# Mutating a minibinder against ubiquitin-related modifier 1

The target is ubiquitin-related modifier 1 from *Malassezia vespertilionis*.

Target sequence: MKQLHVTVEFGGGTELLLAPPHAKTHELTLPWNEGKGGTKRPDVRALVDYIKQNLITEREELFVEGDNVRPGILVLINDSDWELEGEMDYVLQDKDHVVFISTLHGG

Starting binder: NSKEELIRLILKLIRRTPRHFFRDLKRVIKERKKGGGKTVRKLLKRITRRFLRVLKKYFKQLKKLA

Here is the predicted structure of the unmutated complex.
Amino acid sequence: MKQLHVTVEFGGGTELLLAPPHAKTHELTLPWNEGKGGTKRPDVRALVDYIKQNLITEREELFVEGDNVRPGILVLINDSDWELEGEMDYVLQDKDHVVFISTLHGG
Amino acid sequence: NSKEELIRLILKLIRRTPRHFFRDLKRVIKERKKGGGKTVRKLLKRITRRFLRVLKKYFKQLKKLA
């Protein structure tokens, strides 16, 4: 089974949605997406689902809205805005660094 | 993450955005050598709209933090 290693960083208060000690940086191992038609790397959608299901312990509505990351949260992929990389459809690469920073809480 | 740190981050992102635009522009030029001119024009429009949308987002965030 292939696995993908990504670093996820939370900021601007998003880390408070996770279990104590509210760590900002998480090293994750994601399962390779078995997608229809063969092996397929997980995308950001899969990462967001993983975070919802495995890391968020309270007030999920402050992180996601419907099927999307909540407006007002900046999402960076390797220091690039995710809107420049494909948003939810960006296919993760091994050792990617993904950052979620809320701009709504003021620090 | 103080308000000041968020402002500094957004200014940094604004400064980086032209770099990503030029990266995408280079990719469009490569595709021109493989494909037709209509495909190139569509890609240029998409890249330009995305670039402007991202900058607009950042300026909106700066206004909120001010």

All structures and binding effects described here are computed, not measured.

## 1. Y58R and K64A

In the starting binder, our first incumbent, Tyr58 of helix 2 rests against target Asp81 and hydrogen-bonds to it, while Lys64 grazes target Leu104. The Y58R/K64A mutant's affinity is estimated to be lower than the incumbent's. No reliable binding pose emerges. Arginine complements aspartate in charge, but may be a poor substitute for the ring.

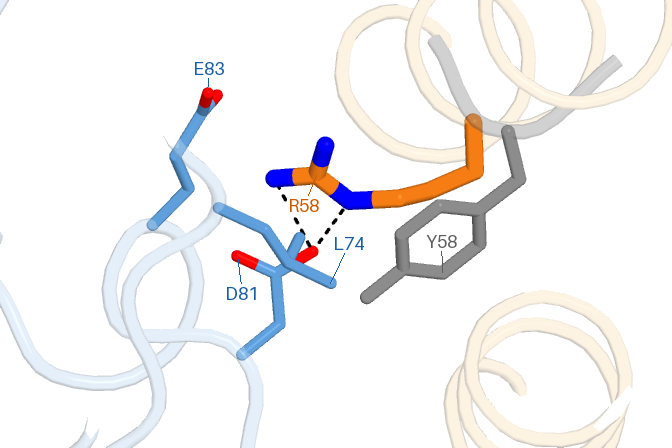
Y58R beside target Leu74, Asp81 and Glu83, with the old side chain gray, the new one orange and target residues blue. These views use one predicted model apiece and draw its polar contacts as dashes; the discussion ignores those that don't recur across predictions.

## 2. L6P and R53E

Binder Leu6, in helix 1, brushes target Ile101, Ser102 and Thr103; Arg53, in helix 2, forms a salt bridge with target Glu83. If L6P and R53E are made, the binder is predicted to bind worse. Its placement becomes uncertain, and either mutation could be responsible: proline disrupts helices, and glutamate should repel Glu83.

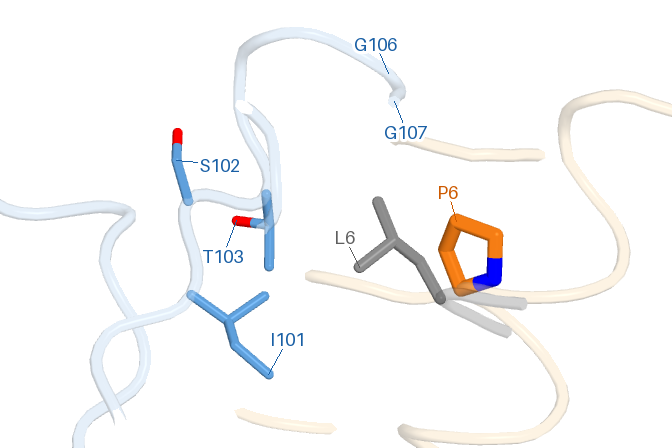
L6P, overlaid on the incumbent's pose, near target Ile101, Ser102 and Thr103.

## 3. S2P and R16K

In helix 1, Ser2 has no stable target contact, whereas Arg16 lies against target Asp79 in a salt bridge. If we introduce S2P and R16K, we see essentially steady predicted binding, and the incumbent stays. Lys16 loses the packing but keeps the bridge, suggesting that either positive side chain serves. Pro2 makes no lasting contact.

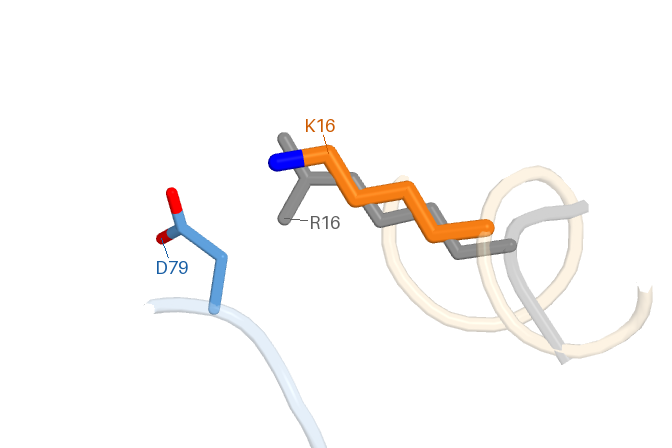
R16K beside target Asp79.

## 4. N1P and K57N

The binder's terminal Asn1 has no regular partner. Lys57, in helix 2, leans on target Leu74 and bridges to Asp81 and Glu83. Through N1P and K57N, modelled affinity falls. No dependable pose remains, probably because short, neutral asparagine cannot replace lysine's salt bridges, although Pro1 may contribute.

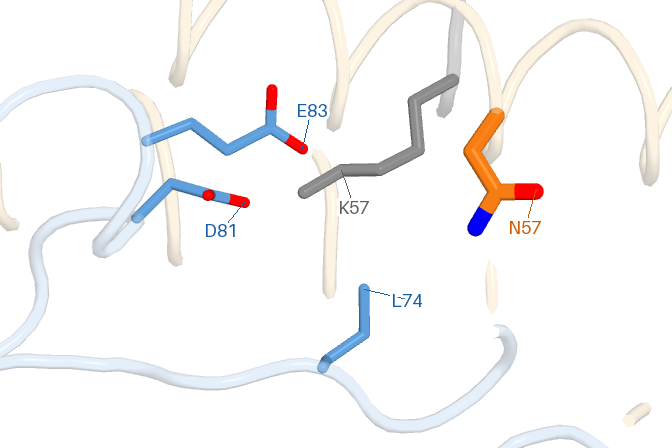
K57N, overlaid on the incumbent's pose, with target Leu74, Asp81 and Glu83.

## 5. N1L and Y58F

This mutant replaces the unengaged Asn1 and strips Tyr58 of its hydroxyl, its likely hydrogen-bond donor to target Asp81. Its affinity is estimated to be lower than the incumbent's. The complex cannot be modelled with confidence, hinting that a ring alone is insufficient, though N1L is not tested separately.

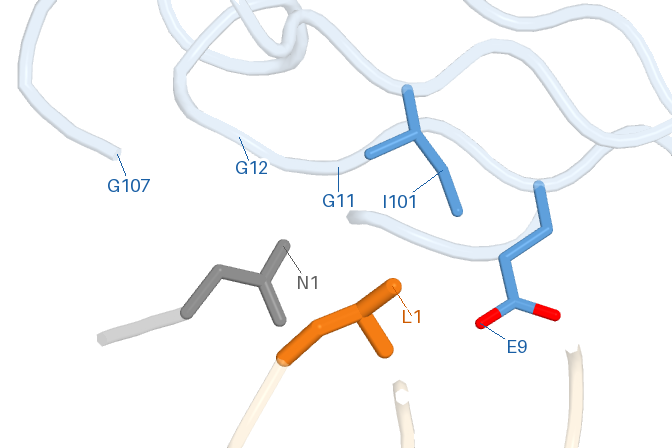
N1L with target Glu9, Gly11, Gly12, Ile101 and Gly107.

## 6. R50Y and R53F

In helix 2, Arg50 lies against target Leu84 and Arg53 pairs with target Glu83. If both become aromatic, the binder is expected to bind worse. No convincing pose is found. Removing positive charges plausibly weakens attraction to this acidic surface.

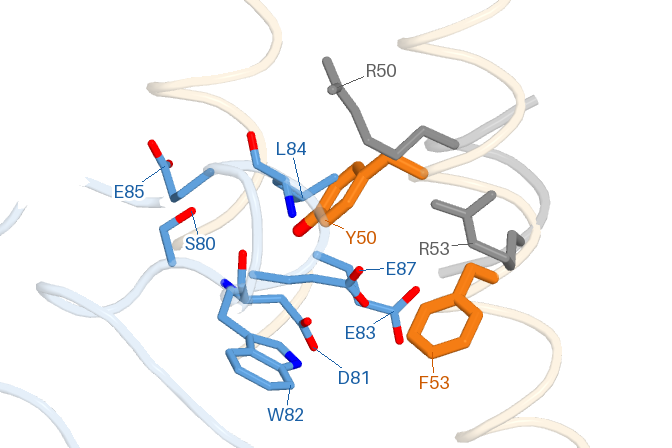
R50Y and R53F, overlaid on the incumbent's pose, near target Glu83, Leu84 and Glu85.

## 7. Y58T and L65T

Binder Tyr58 engages target Asp81, while Leu65, near the end of helix 2, has no steady partner. If we introduce threonine at both, we see looser predicted binding. The pose is unresolved. Threonine's hydroxyl probably cannot reach as far as tyrosine's, and its branched side chain also suits helices poorly.

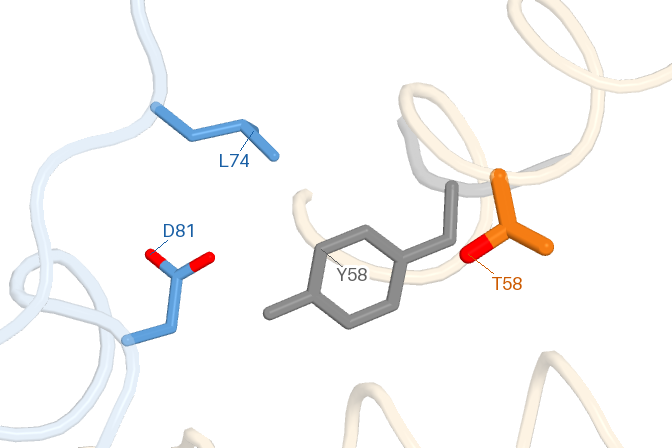
Y58T, overlaid on the incumbent's pose, with target Leu74 and Asp81.

## 8. R50M

Binder Arg50 sits against target Leu84. With R50M, computed affinity holds roughly steady, and the incumbent is retained. Met50 keeps that contact, suggesting that a long, flexible chain matters more here than charge. Elsewhere, binder His20 loses its hydrogen bond to target Ser80 and its contact with Leu84.

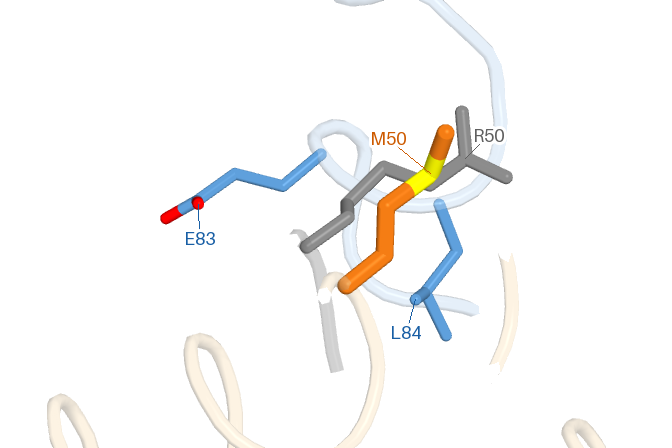
R50M beside target Glu83 and Leu84.

## 9. L6Y and R53F

Binder Leu6 skims target Ile101 through Thr103, and Arg53 bridges to target Glu83. The L6Y/R53F mutant's affinity is estimated to be below the incumbent's. It has no trustworthy pose. Every Arg53 replacement so far shares this result, implicating the salt bridge, but each comes with a second mutation.

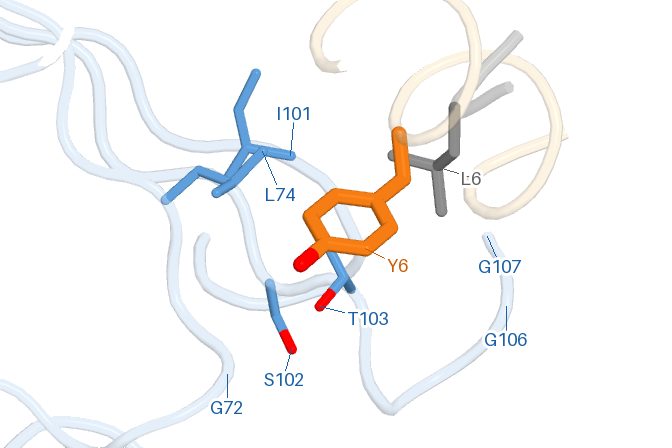
L6Y, overlaid on the incumbent's pose, near target Ile101, Ser102 and Thr103.

## 10. K57R

Binder Lys57 touches target Leu74 and pairs with Asp81 and Glu83. If K57R is made, the binder is predicted to bind worse. This mutation alone leaves the pose uncertain despite conserving charge. Arginine's broad, flat tip may not fit where lysine's compact amino group does.

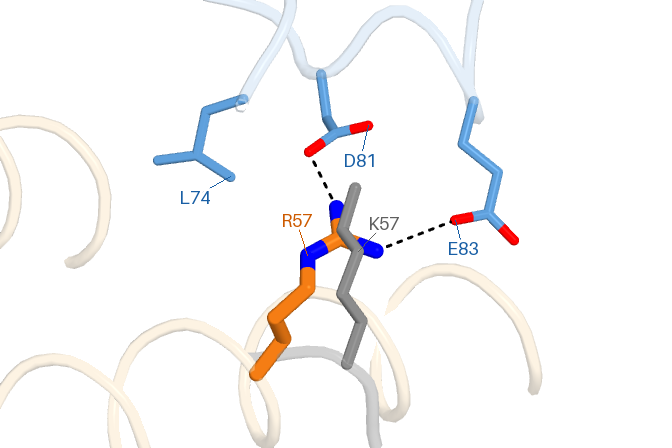
K57R with target Leu74, Asp81 and Glu83.

## 11. D24N

Asp24, in helix 1, makes no persistent target contact. If we introduce D24N, we see far tighter predicted binding, and this mutant becomes the incumbent. Asn24 hydrogen-bonds to the backbone of target Leu84. Removing a negative charge near target Glu85 probably also relieves repulsion.

The neighbours adjust. Binder His20 gives up its Ser80 hydrogen bond and Leu84 contact, settling against target Asp79 and bonding to its backbone, while binder Arg16 stops packing there.

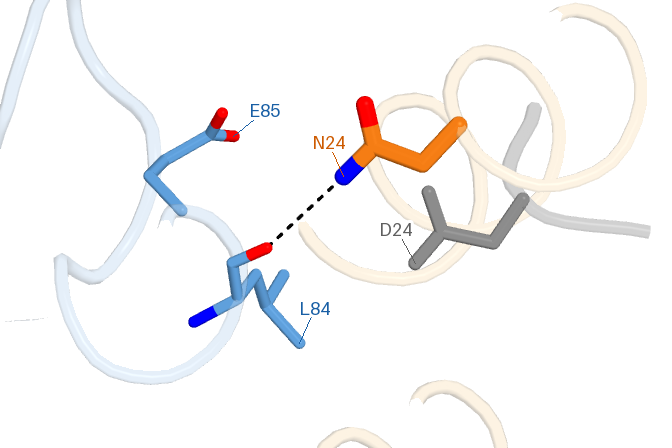
D24N beside target Leu84 and Glu85.

## 12. K64F

Binder Lys64, late in helix 2, only grazes target Leu104. Through K64F, modelled affinity falls. Phe64 does nestle against Leu104, so the contacts do not explain the decline. An added hydrophobic contact need not improve a design.

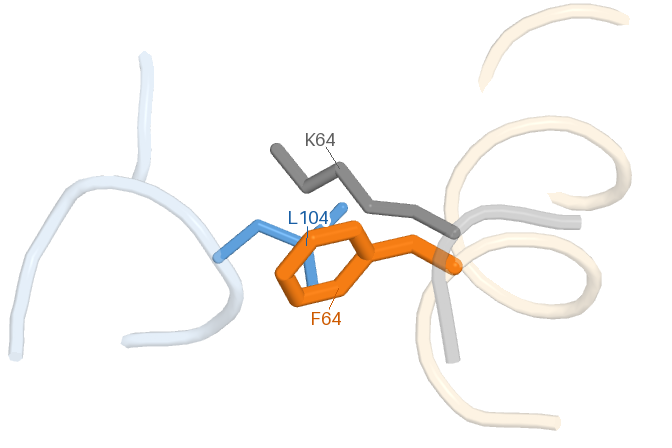
K64F beside target Leu104.

## 13. R27K and R50Q

Binder Arg27, in helix 1, has no stable partner, and Arg50 now lightly touches target Glu83, Leu84 and Gly86. The R27K/R50Q mutant's affinity is estimated to be lower than the incumbent's. Lys27 stays unengaged, and Gln50 still brushes Glu83 and Leu84. Such small contact changes offer no clear explanation.

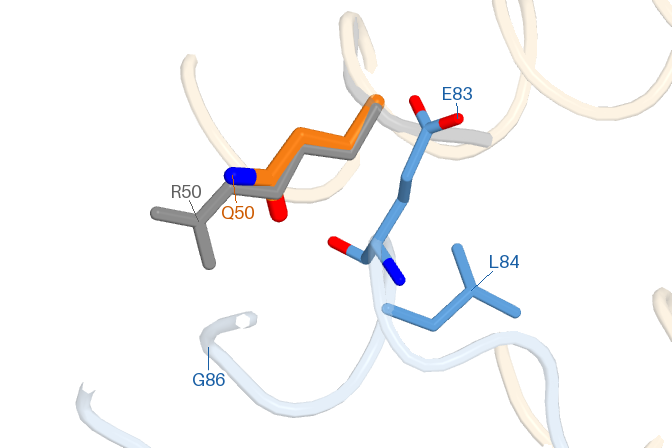
R50Q with target Glu83, Leu84 and Gly86.

## 14. L6M and Q61I

Both helices meet target Thr103: Leu6 now rests on it, and Gln61 hydrogen-bonds to it. If L6M and Q61I are made, the binder is predicted to bind better, giving a new incumbent. Met6 and Ile61 both lie against Thr103. Nonpolar packing apparently compensates for the lost hydrogen bond, though neither mutation can be credited alone.

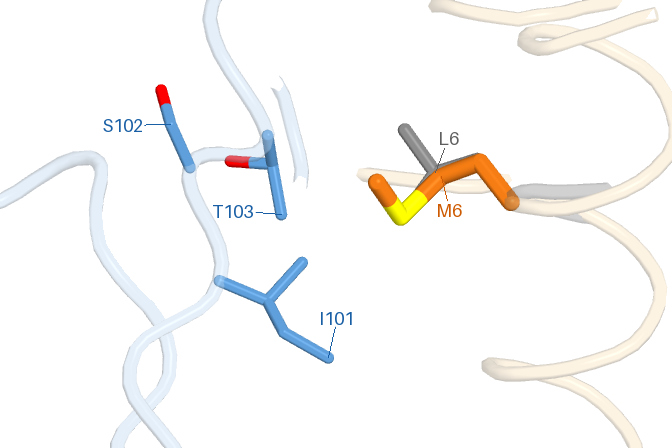
L6M with target Ile101, Ser102 and Thr103.

## 15. N24D and Y58D

Binder Asn24 bonds to the target's Leu84 backbone, and Tyr58 to its Asp81. If we introduce aspartate at both positions, we see far looser predicted binding. No credible pose survives. The mutant reverses the favourable D24N and puts another negative charge beside Asp81, so repulsion is a likely cause.

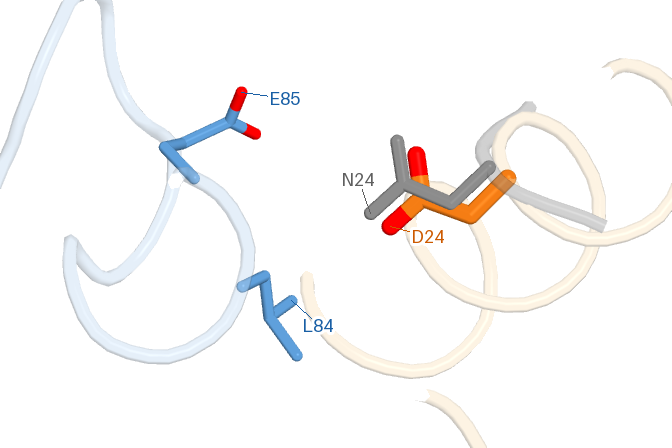
N24D, overlaid on the incumbent's pose, with target Leu84 and Glu85.

## 16. M6L and F51Y

Binder Met6 rests on target Thr103, and Phe51, in helix 2, just reaches target Leu84. With M6L and F51Y, computed affinity falls. Both contacts persist, leaving the cause unclear. The result fits a preference for methionine at position 6, but could equally reflect the added hydroxyl at 51.

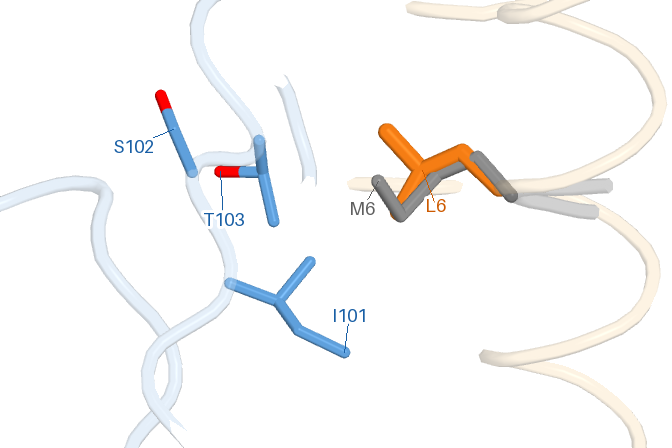
M6L with target Ile101, Ser102 and Thr103.

## 17. K12W and N24L

In helix 1, Lys12 lacks a steady partner, while Asn24 bonds to the target's Leu84 backbone. The K12W/N24L mutant's affinity is estimated to be higher than the incumbent's, and it takes over. Trp12 lies against target Asp79 and Leu24 against Leu84, although binder Ile61 loses its packing with Thr103.

Either new contact could supply the gain. Evidently the hydrogen bond at position 24 is dispensable in this mutant. Asparagine and leucine both lack aspartate's charge, which may be the more important feature.

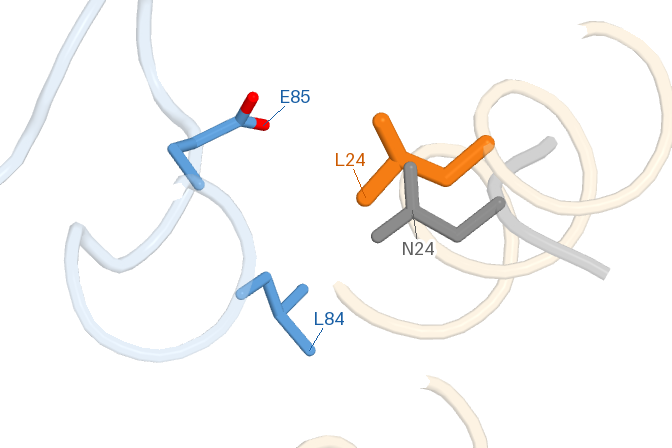
N24L beside target Leu84 and Glu85.

## 18. L13F and R50M

Binder Leu13, in helix 1, sits against target Leu76, and Arg50 against target Leu84. If L13F and R50M are made, the binder is predicted to bind far worse. Phe13 still meets Leu76, but Met50 only skims Glu83 and Leu84. Binder Met6 gains contact with target Ile101, and Tyr58 and Ile61 with target Leu74.

Because R50M alone was roughly neutral, the bulkier Phe13 is the likelier cause, perhaps by shifting the helices. That earlier comparison used a different incumbent, however.

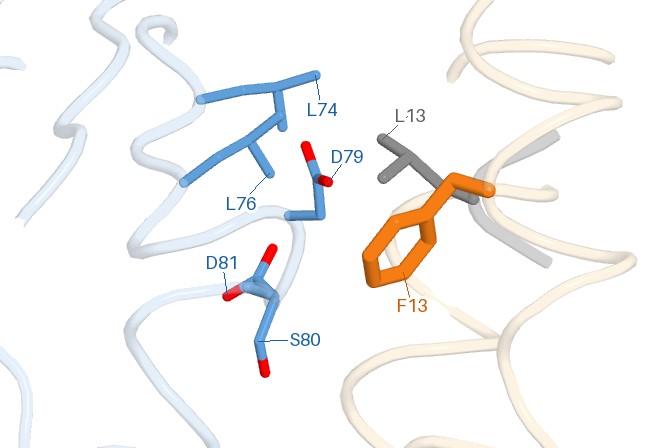
L13F with target Leu74, Leu76, Asp79, Ser80 and Asp81.

## The final design

Mutant 17 is the best overall, carrying L6M, K12W, D24L and Q61I. It has a confidently modelled interface and is predicted to bind far better than the starting binder.

Final sequence: NSKEEMIRLILWLIRRTPRHFFRLLKRVIKERKKGGGKTVRKLLKRITRRFLRVLKKYFKILKKLA

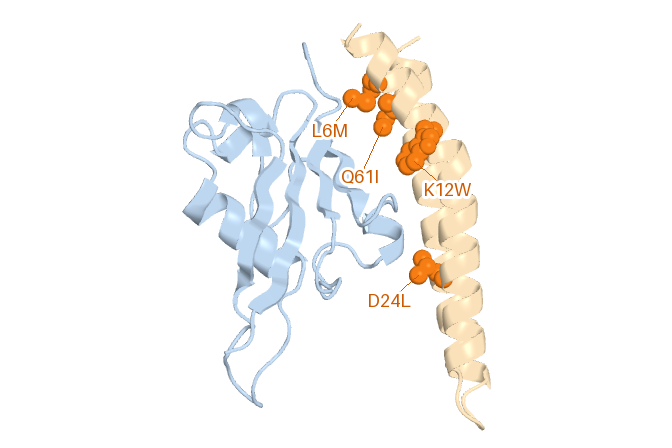
The final complex, with the target pale blue, the binder pale orange and side chains that differ from the start as orange spheres.

## What this target wants

The predictions favor positive charge and hydrogen-bond donors facing the target's acidic stretch. Binder Lys57 pairs with target Asp81 and Glu83, and even arginine substitutes poorly. Tyr58 bonds to Asp81, Arg53 pairs with Glu83, Arg23 pairs with Glu85, and His20 bonds to the Asp79 backbone. Keeping Tyr58 and Arg53 is favored, although neither is mutated alone.

Around these, the predictions favor well-fitted nonpolar contacts: binder Met6 on target Thr103, Leu9 on Ile101, Trp12 on Asp79, Leu13 on Leu76, and Leu24, Val54 and the long chain of Arg50 on Leu84. Position 24 should be uncharged, whether asparagine or leucine.

The clearest thing to avoid is negative charge at binder position 24, and probably at 53 and 58. Extra bulk is no sure remedy: phenylalanine at 64, and probably at 13, lowers predicted affinity even while touching the target.